Engineer: A tyrosine on a target loop stands out in this site, between a patch of strands and a long helix. The target is ribosome-binding factor A from Christensenella: MATNRINRIDEEVKRALSEIIRNDVKDDRLSGMTTVTKVEITPDLKFGKVYVSVYGTEKEKRASIDALTHGASFIRMKLAGAVDLRRVPELAFVLDDSIEYSIKISKLIDDVNSKETK

The starting design is a 70-residue minibinder with two helices: SSEELRAIIKELRKLLREEKELVAEIYALGRESKKAGGREKDRIYDEVMAKIDKHQKIHAKIKEAAAKLQ

Co-folded model of the target and the binder:
Amino acid sequence: MATNRINRIDEEVKRALSEIIRNDVKDDRLSGMTTVTKVEITPDLKFGKVYVSVYGTEKEKRASIDALTHGASFIRMKLAGAVDLRRVPELAFVLDDSIEYSIKISKLIDDVNSKETK
Amino acid sequence: SSEELRAIIKELRKLLREEKELVAEIYALGRESKKAGGREKDRIYDEVMAKIDKHQKIHAKIKEAAAKLQ
């Protein structure tokens, strides 16, 4: 029950943030190829980590995170109006770099194969 | 076992190839979106979002398969 409630809160906030970022954030640094992939909110609802995927150059990735971080108070205010929580978390935006992970796995596989060469 | 390891590596190579191709498609659509306007831009956006959803699913499978190596 408690675990299901926390998962529901994370998903509700993720949906609300996706809409707010898409519709309400008017920062030219924010790439249109930016999406929320995961939200992790602490059980006391004090803090929320927002994982963001950006499809673009490294400069565009950094600029999008900067735009979201600069607008964090505005985004939090919009979130307060969009969800019914006893406490609206402070938001921290971090890059979710799935491609970097996949490159690491590819290298791991290559290393395993090279050890079997002889 | 050596047979199990080879099967996991084969699955990972397939998934990584599919991910690389999908990500390239997403980037190509992003470039097309910059040139487009109006309803064409909206259509490209919908296609991009569908491919991003697919990418998240493929990436979850990569994480699952990679966990078997450990």

What kind of evidence do we have?

Analyst: Structures and outcomes alike are computed, not measured, with each effect drawn from a comparison of predicted interfaces. Every variant is compared with the baseline, the best design so far.

Engineer: Take R13E. Binder Arg13 rests on target Ile109 and forms a salt bridge with Asp110.

Analyst: The edit is predicted to be neutral and is not kept. Glu13 still touches Ile109 and hydrogen-bonds to target Asn113, which may offset the lost bridge.

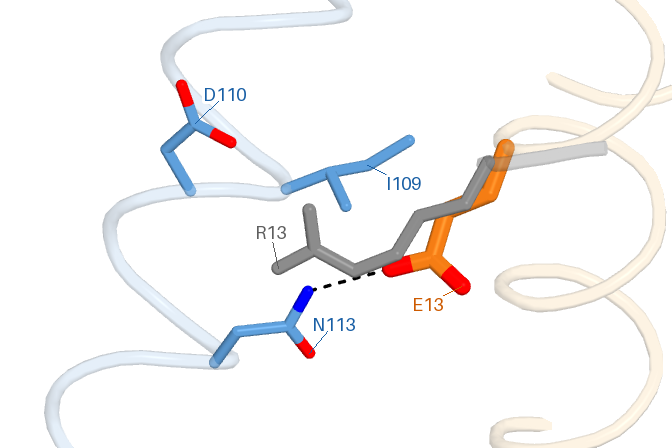
R13E beside target Ile109, Asp110 and Asn113, with the old side chain gray, the new one orange and target residues blue. Only one of the repeated predictions is pictured each time, with dashes for its possible hydrogen bonds; the text follows the consensus of the predictions, so the two can differ.

Engineer: What about I9T, L16F and K63Y together? Binder Ile9 touches target Ile109, Leu16 lies against Ser102 and Ser106, and Lys63 meets Tyr101.

Analyst: This variant ranks worse, so the baseline stays. Phe16 reaches further, to target Ile105 and Ile109, while binder Leu12 loses Ile105. The ring may crowd its neighbor, but the edits' effects cannot be separated.

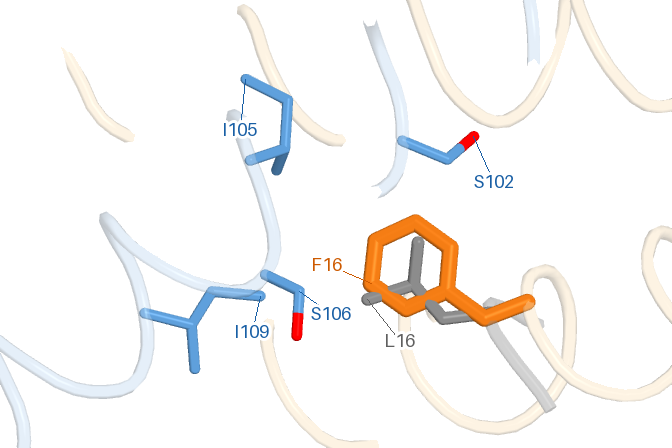
L16F with target Ser102, Ile105, Ser106 and Ile109.

Engineer: And H59N? Binder His59 touches target Ser98 and Tyr101 and hydrogen-bonds to Ser102.

Analyst: The modelled interaction is about as strong, and His59 stays. Asn59 retains only Ser98, so the histidine's other contacts seem dispensable.

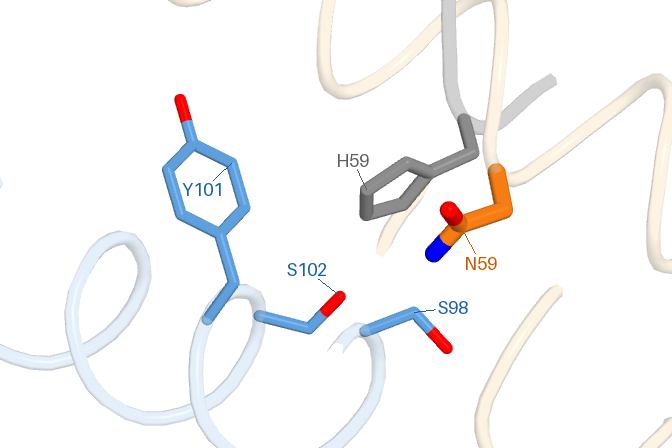
H59N with target Ser98, Tyr101 and Ser102.

Engineer: In L5I, the original binder leucine only grazes target Val112 and Glu116.

Analyst: It ranks about the same and is set aside. Isoleucine grazes the same residues, as might be expected of a similar side chain at the edge.

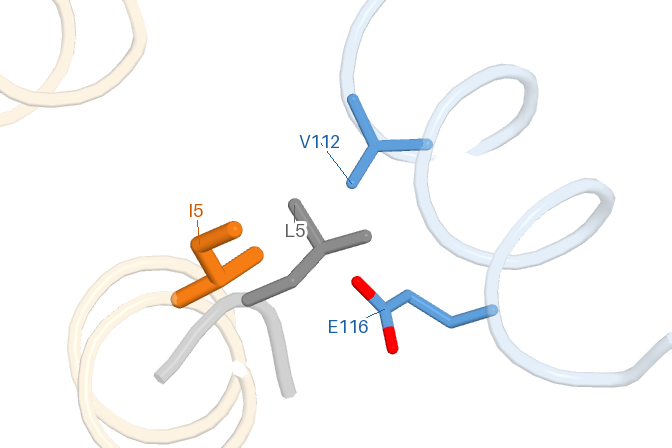
L5I near target Val112 and Glu116.

Engineer: How does M49S fare? Binder Met49 just brushes target Thr35.

Analyst: It is predicted to bind about equally well and is not adopted. Ser49 has no lasting target contact, and binder Tyr45 loses its hydrogen bond to target Arg22. Apparently neither matters much here.

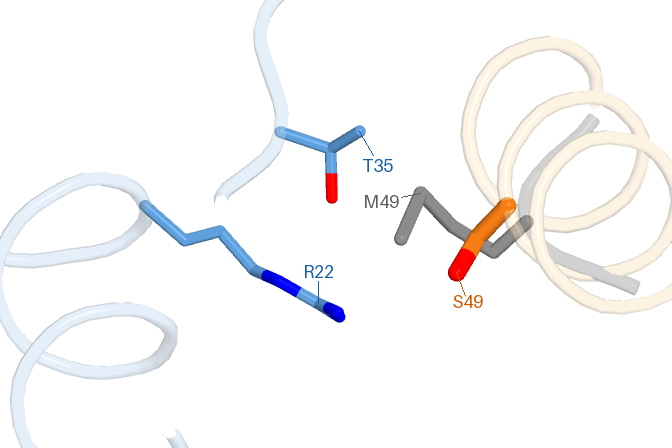
M49S near target Arg22 and Thr35.

Engineer: L12I changes a binder leucine lying against target Ile105 and Ile109.

Analyst: The prediction is neutral, so leucine remains. Ile12 loses Ile105 but holds Ile109, which may be enough hydrophobic contact.

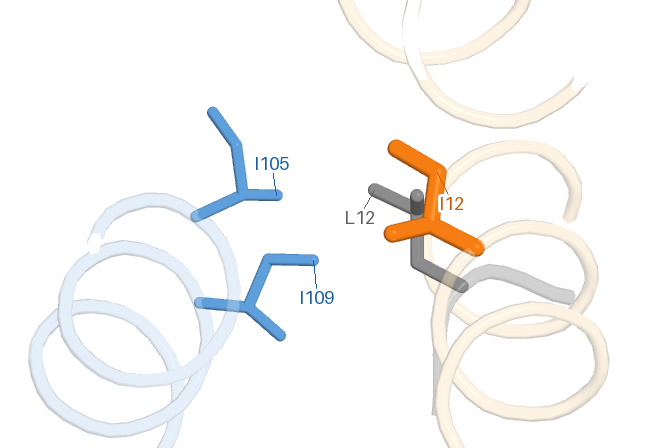
L12I with target Ile105 and Ile109.

Engineer: What of I52Q? Binder Ile52, on the second helix, sits against target Thr35 and the loop tyrosine, Tyr55.

Analyst: This variant is expected to be a stronger binder and becomes the baseline. Gln52 touches target Thr37 and hydrogen-bonds to Tyr55, so an amide probably suits this hydroxyl-rich patch. Binder Asp42 also gains a salt bridge with target Arg22, though binder Tyr27, Tyr45 and His55 lose hydrogen bonds.

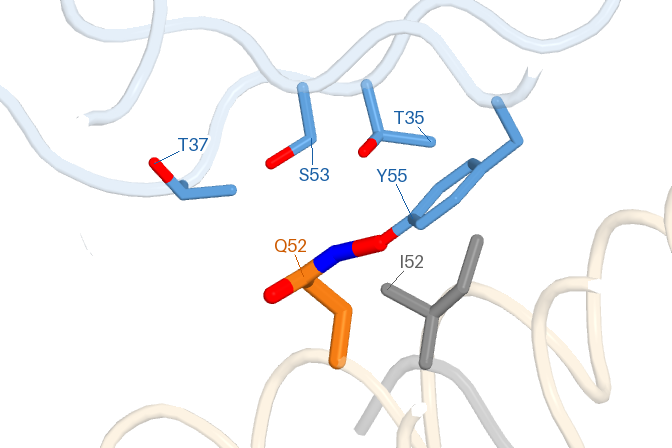
I52Q among target Thr35, Thr37, Ser53 and Tyr55.

Engineer: Consider L5E, L16K and E19Y. Binder Leu5 now touches target Val112, Leu16 meets Ser102 and Ser106, and Glu19 hydrogen-bonds to Ser102.

Analyst: The variant ranks far worse and is dropped. Its placement on the target is too uncertain to read contacts from. Putting charges on the hydrophobic face of the binder's first helix could be costly, but no edit is isolated.

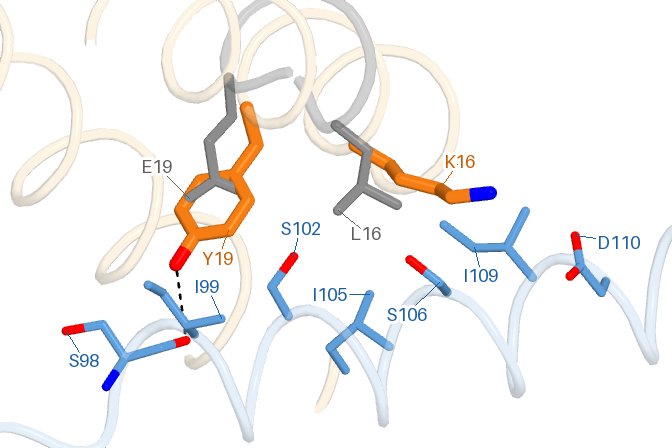
L16K and E19Y with target Ser98, Ile99, Ser102, Ile105, Ser106, Ile109 and Asp110.

Engineer: And G30A? Binder Gly30 makes only glancing contact with target Met33.

Analyst: The modelled interaction gets stronger, and Ala30 joins the baseline. Its methyl group settles against Met33, plausibly filling a small gap, and alanine also favors a helix more than glycine does. Binder Gln52 gains a hydrogen bond to target Thr35.

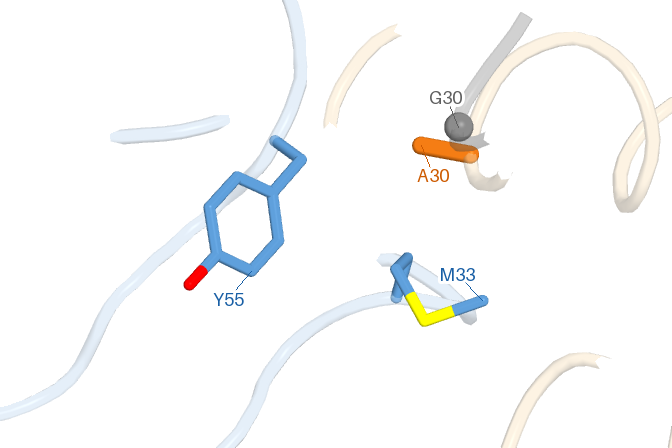
G30A beside target Met33 and Tyr55.

Engineer: D46N alters binder Asp46, which forms a salt bridge with target Arg22.

Analyst: It is predicted to be neutral and is not carried forward. Asn46 makes no persistent target contact. Binder Asp42 also pairs with Arg22, perhaps making this bridge redundant.

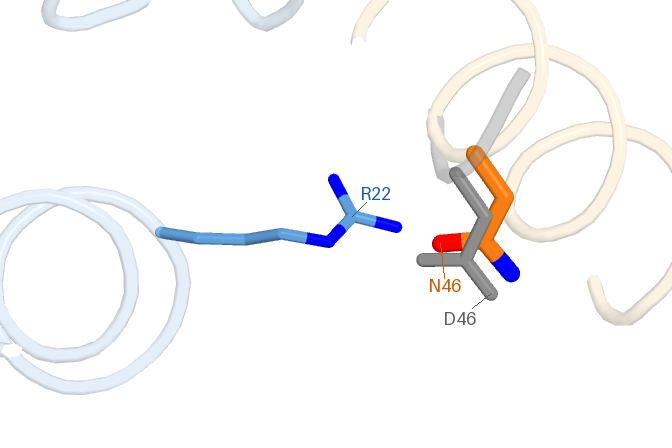
D46N near target Arg22.

Engineer: What does Y27F do? Binder Tyr27 leans on target Tyr55.

Analyst: The ranking hardly moves, and tyrosine stays. Phe27 makes the same contact, suggesting that the hydroxyl adds little in this baseline.

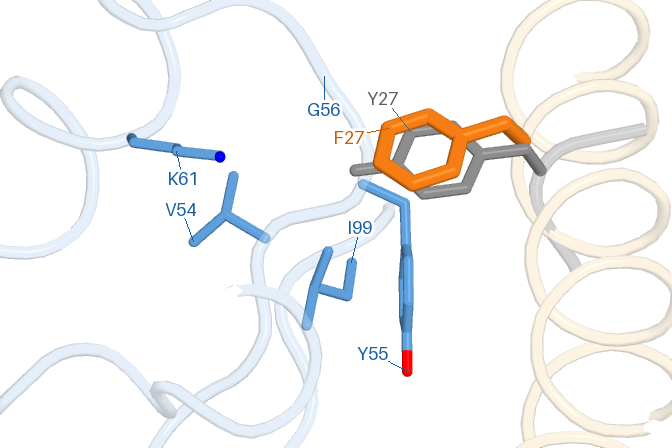
Y27F with target Val54, Tyr55, Gly56, Lys61 and Ile99.

Engineer: In V23L, the binder valine is in contact with target Ile99.

Analyst: Predicted binding is essentially unchanged, so the baseline holds. Leu23 also meets Ile99, which seems to accept either aliphatic partner.

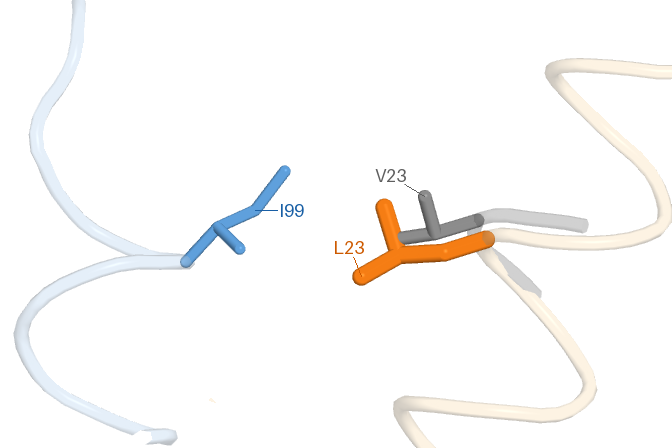
V23L beside target Ile99.

Engineer: How about Q52N? Binder Gln52 hydrogen-bonds to target Thr35 and Tyr55 and touches Thr37.

Analyst: It ranks level with the baseline, which keeps glutamine. Asn52 preserves those hydrogen bonds, so the amide probably matters more than the chain length.

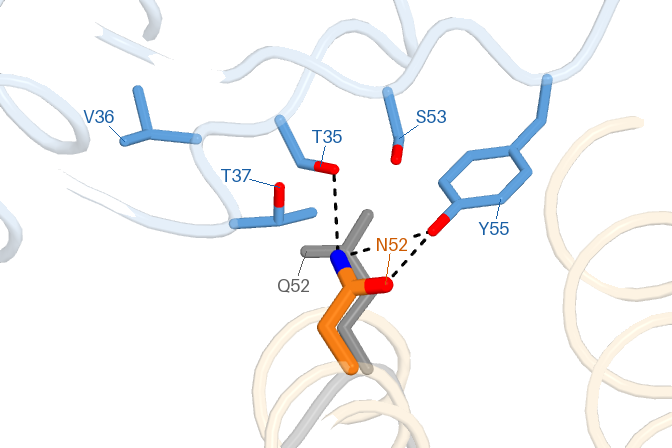
Q52N with target Thr35, Val36, Thr37, Ser53 and Tyr55.

Engineer: Take S2N, L16R and V23R. Binder Ser2 has no regular partner, Leu16 meets target Ser102 and Ser106, and Val23 meets Ile99.

Analyst: This is expected to be a much weaker binder and is discarded. Arg16 touches target Ile105 and hydrogen-bonds to Ser106, but Arg23 only skims Ile99, and binder Leu12 and Arg13 lose Ile105 and Ile109, respectively. Long charged side chains may disrupt the helix packing, though the blame cannot be divided.

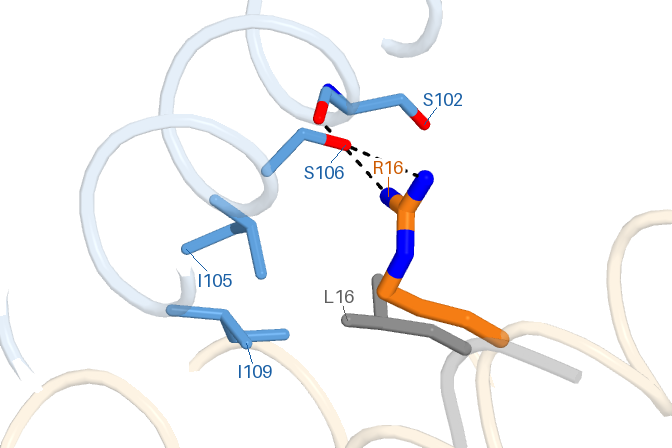
L16R with target Ser102, Ile105, Ser106 and Ile109.

Engineer: What about L12K, L16M and Q70E? Binder Leu12 covers target Ile105 and Ile109, Leu16 meets Ser102 and Ser106, and Gln70 has no stable contact.

Analyst: Together they are predicted to be strongly deleterious, and none is kept. Lys12 loses its hold on the target, Met16 shifts to Ile105 and Ile109, and binder Ala66 leaves Ile105. A charge facing those isoleucines is a plausible cause, but it is not tested alone.

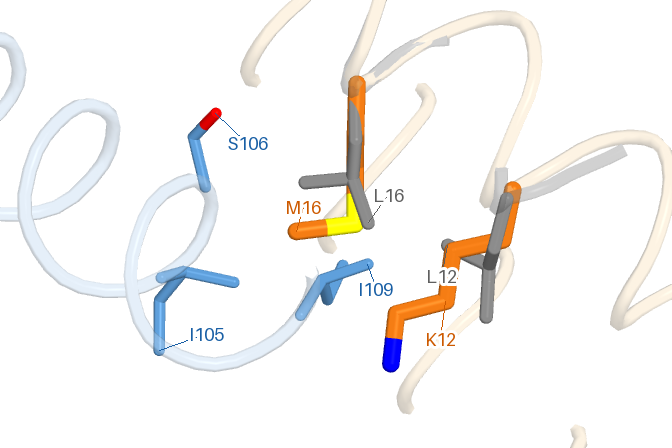
L16M and L12K with target Ile105, Ser106 and Ile109, the old binder laid onto the new pose.

Engineer: And L16H by itself, replacing that binder leucine against target Ser102 and Ser106?

Analyst: It is predicted to bind worse, so Leu16 stays. His16 touches the same serines, so the contacts alone do not explain this. Leucine's shape and nonpolar surface may fit more snugly between the helices.

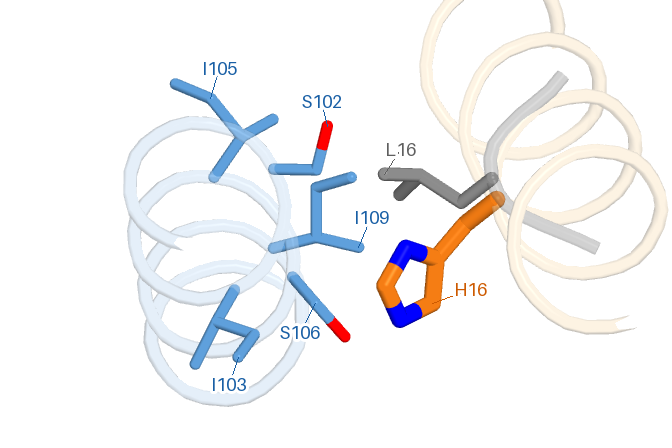
L16H with target Ser102, Ile103, Ile105, Ser106 and Ile109.

Engineer: K63E reverses the charge of binder Lys63, which touches target Tyr101 and lies near the similarly charged Lys38.

Analyst: The modelled interaction is about the same, and the edit is left out. Glu63 still touches Tyr101, and removing the possible repulsion brings no evident gain.

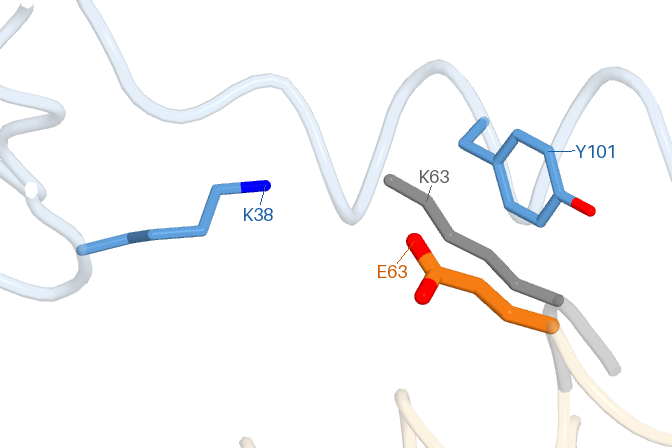
K63E near target Lys38 and Tyr101.

Engineer: How do H55R, Q56M and K63Q fare together? Binder His55 brushes target Ser98 and Ile99, Gln56 grazes Thr37 and Lys38, and Lys63 touches Tyr101.

Analyst: The variant ranks better and becomes the baseline. Arg55 forms a salt bridge with target Asp96 and a hydrogen bond to Ser98, Met56 rests on Thr37, and Gln63 retains Tyr101. Binder Ala30, Arg31 and Lys34 close in on target Tyr55, while Ile26 leaves it and Gln52 loses its hydrogen bond there. The longer reach at 55 and 56 may help, but the credit belongs to the set.

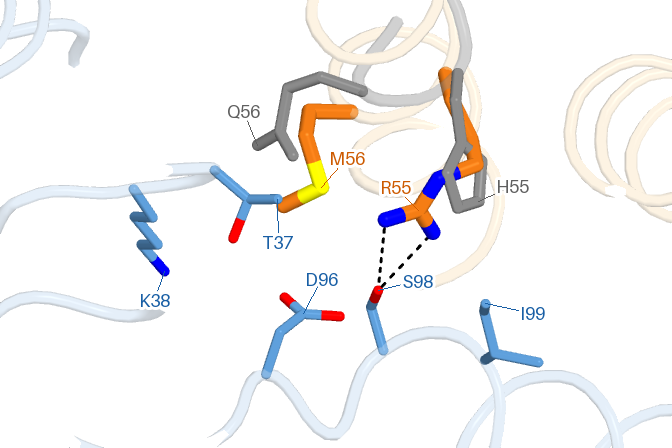
Q56M and H55R with target Thr37, Lys38, Asp96, Ser98 and Ile99.

Engineer: Which design is best overall?

Analyst: The one carrying G30A, I52Q, H55R, Q56M and K63Q. It ranks far better than the start, with a confidently predicted interface. Its sequence is: SSEELRAIIKELRKLLREEKELVAEIYALARESKKAGGREKDRIYDEVMAKQDKRMKIHAKIQEAAAKLQ

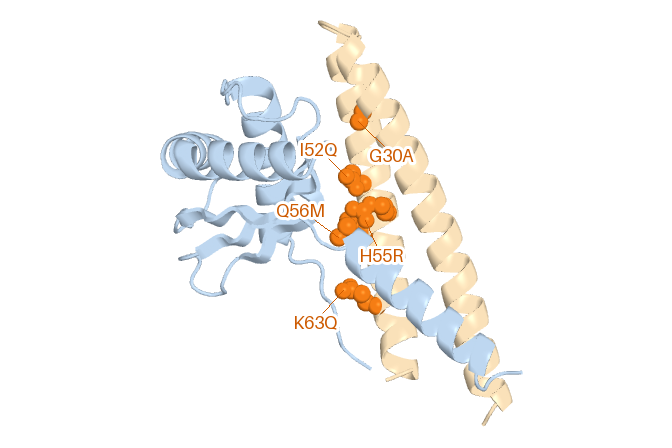
The final complex, with the target pale blue, the binder pale orange and side chains that differ from the start as orange spheres.

Engineer: So what does this target want from a binder?

Analyst: Along the target helix from Ile99 to Ile109, the predictions favor aliphatic side chains: leucine at binder position 16, leucine or isoleucine at 12, and valine or leucine at 23. By the target's loop and strands, they favor alanine at binder 30 against Met33, an amide at 52 near Thr35, and either tyrosine or phenylalanine at 27 against Tyr55. Binder Arg55 facing target Asp96, Met56 on Thr37 and Gln63 on Tyr101 are favored as a group.

The salt bridges from binder positions 13 and 46 appear individually expendable, and positions 49, 59 and 63 tolerate the single edits tried. The predictions argue against histidine at 16 and, less directly, against other replacements there or charges at 12 and 23, since that evidence comes from combined edits.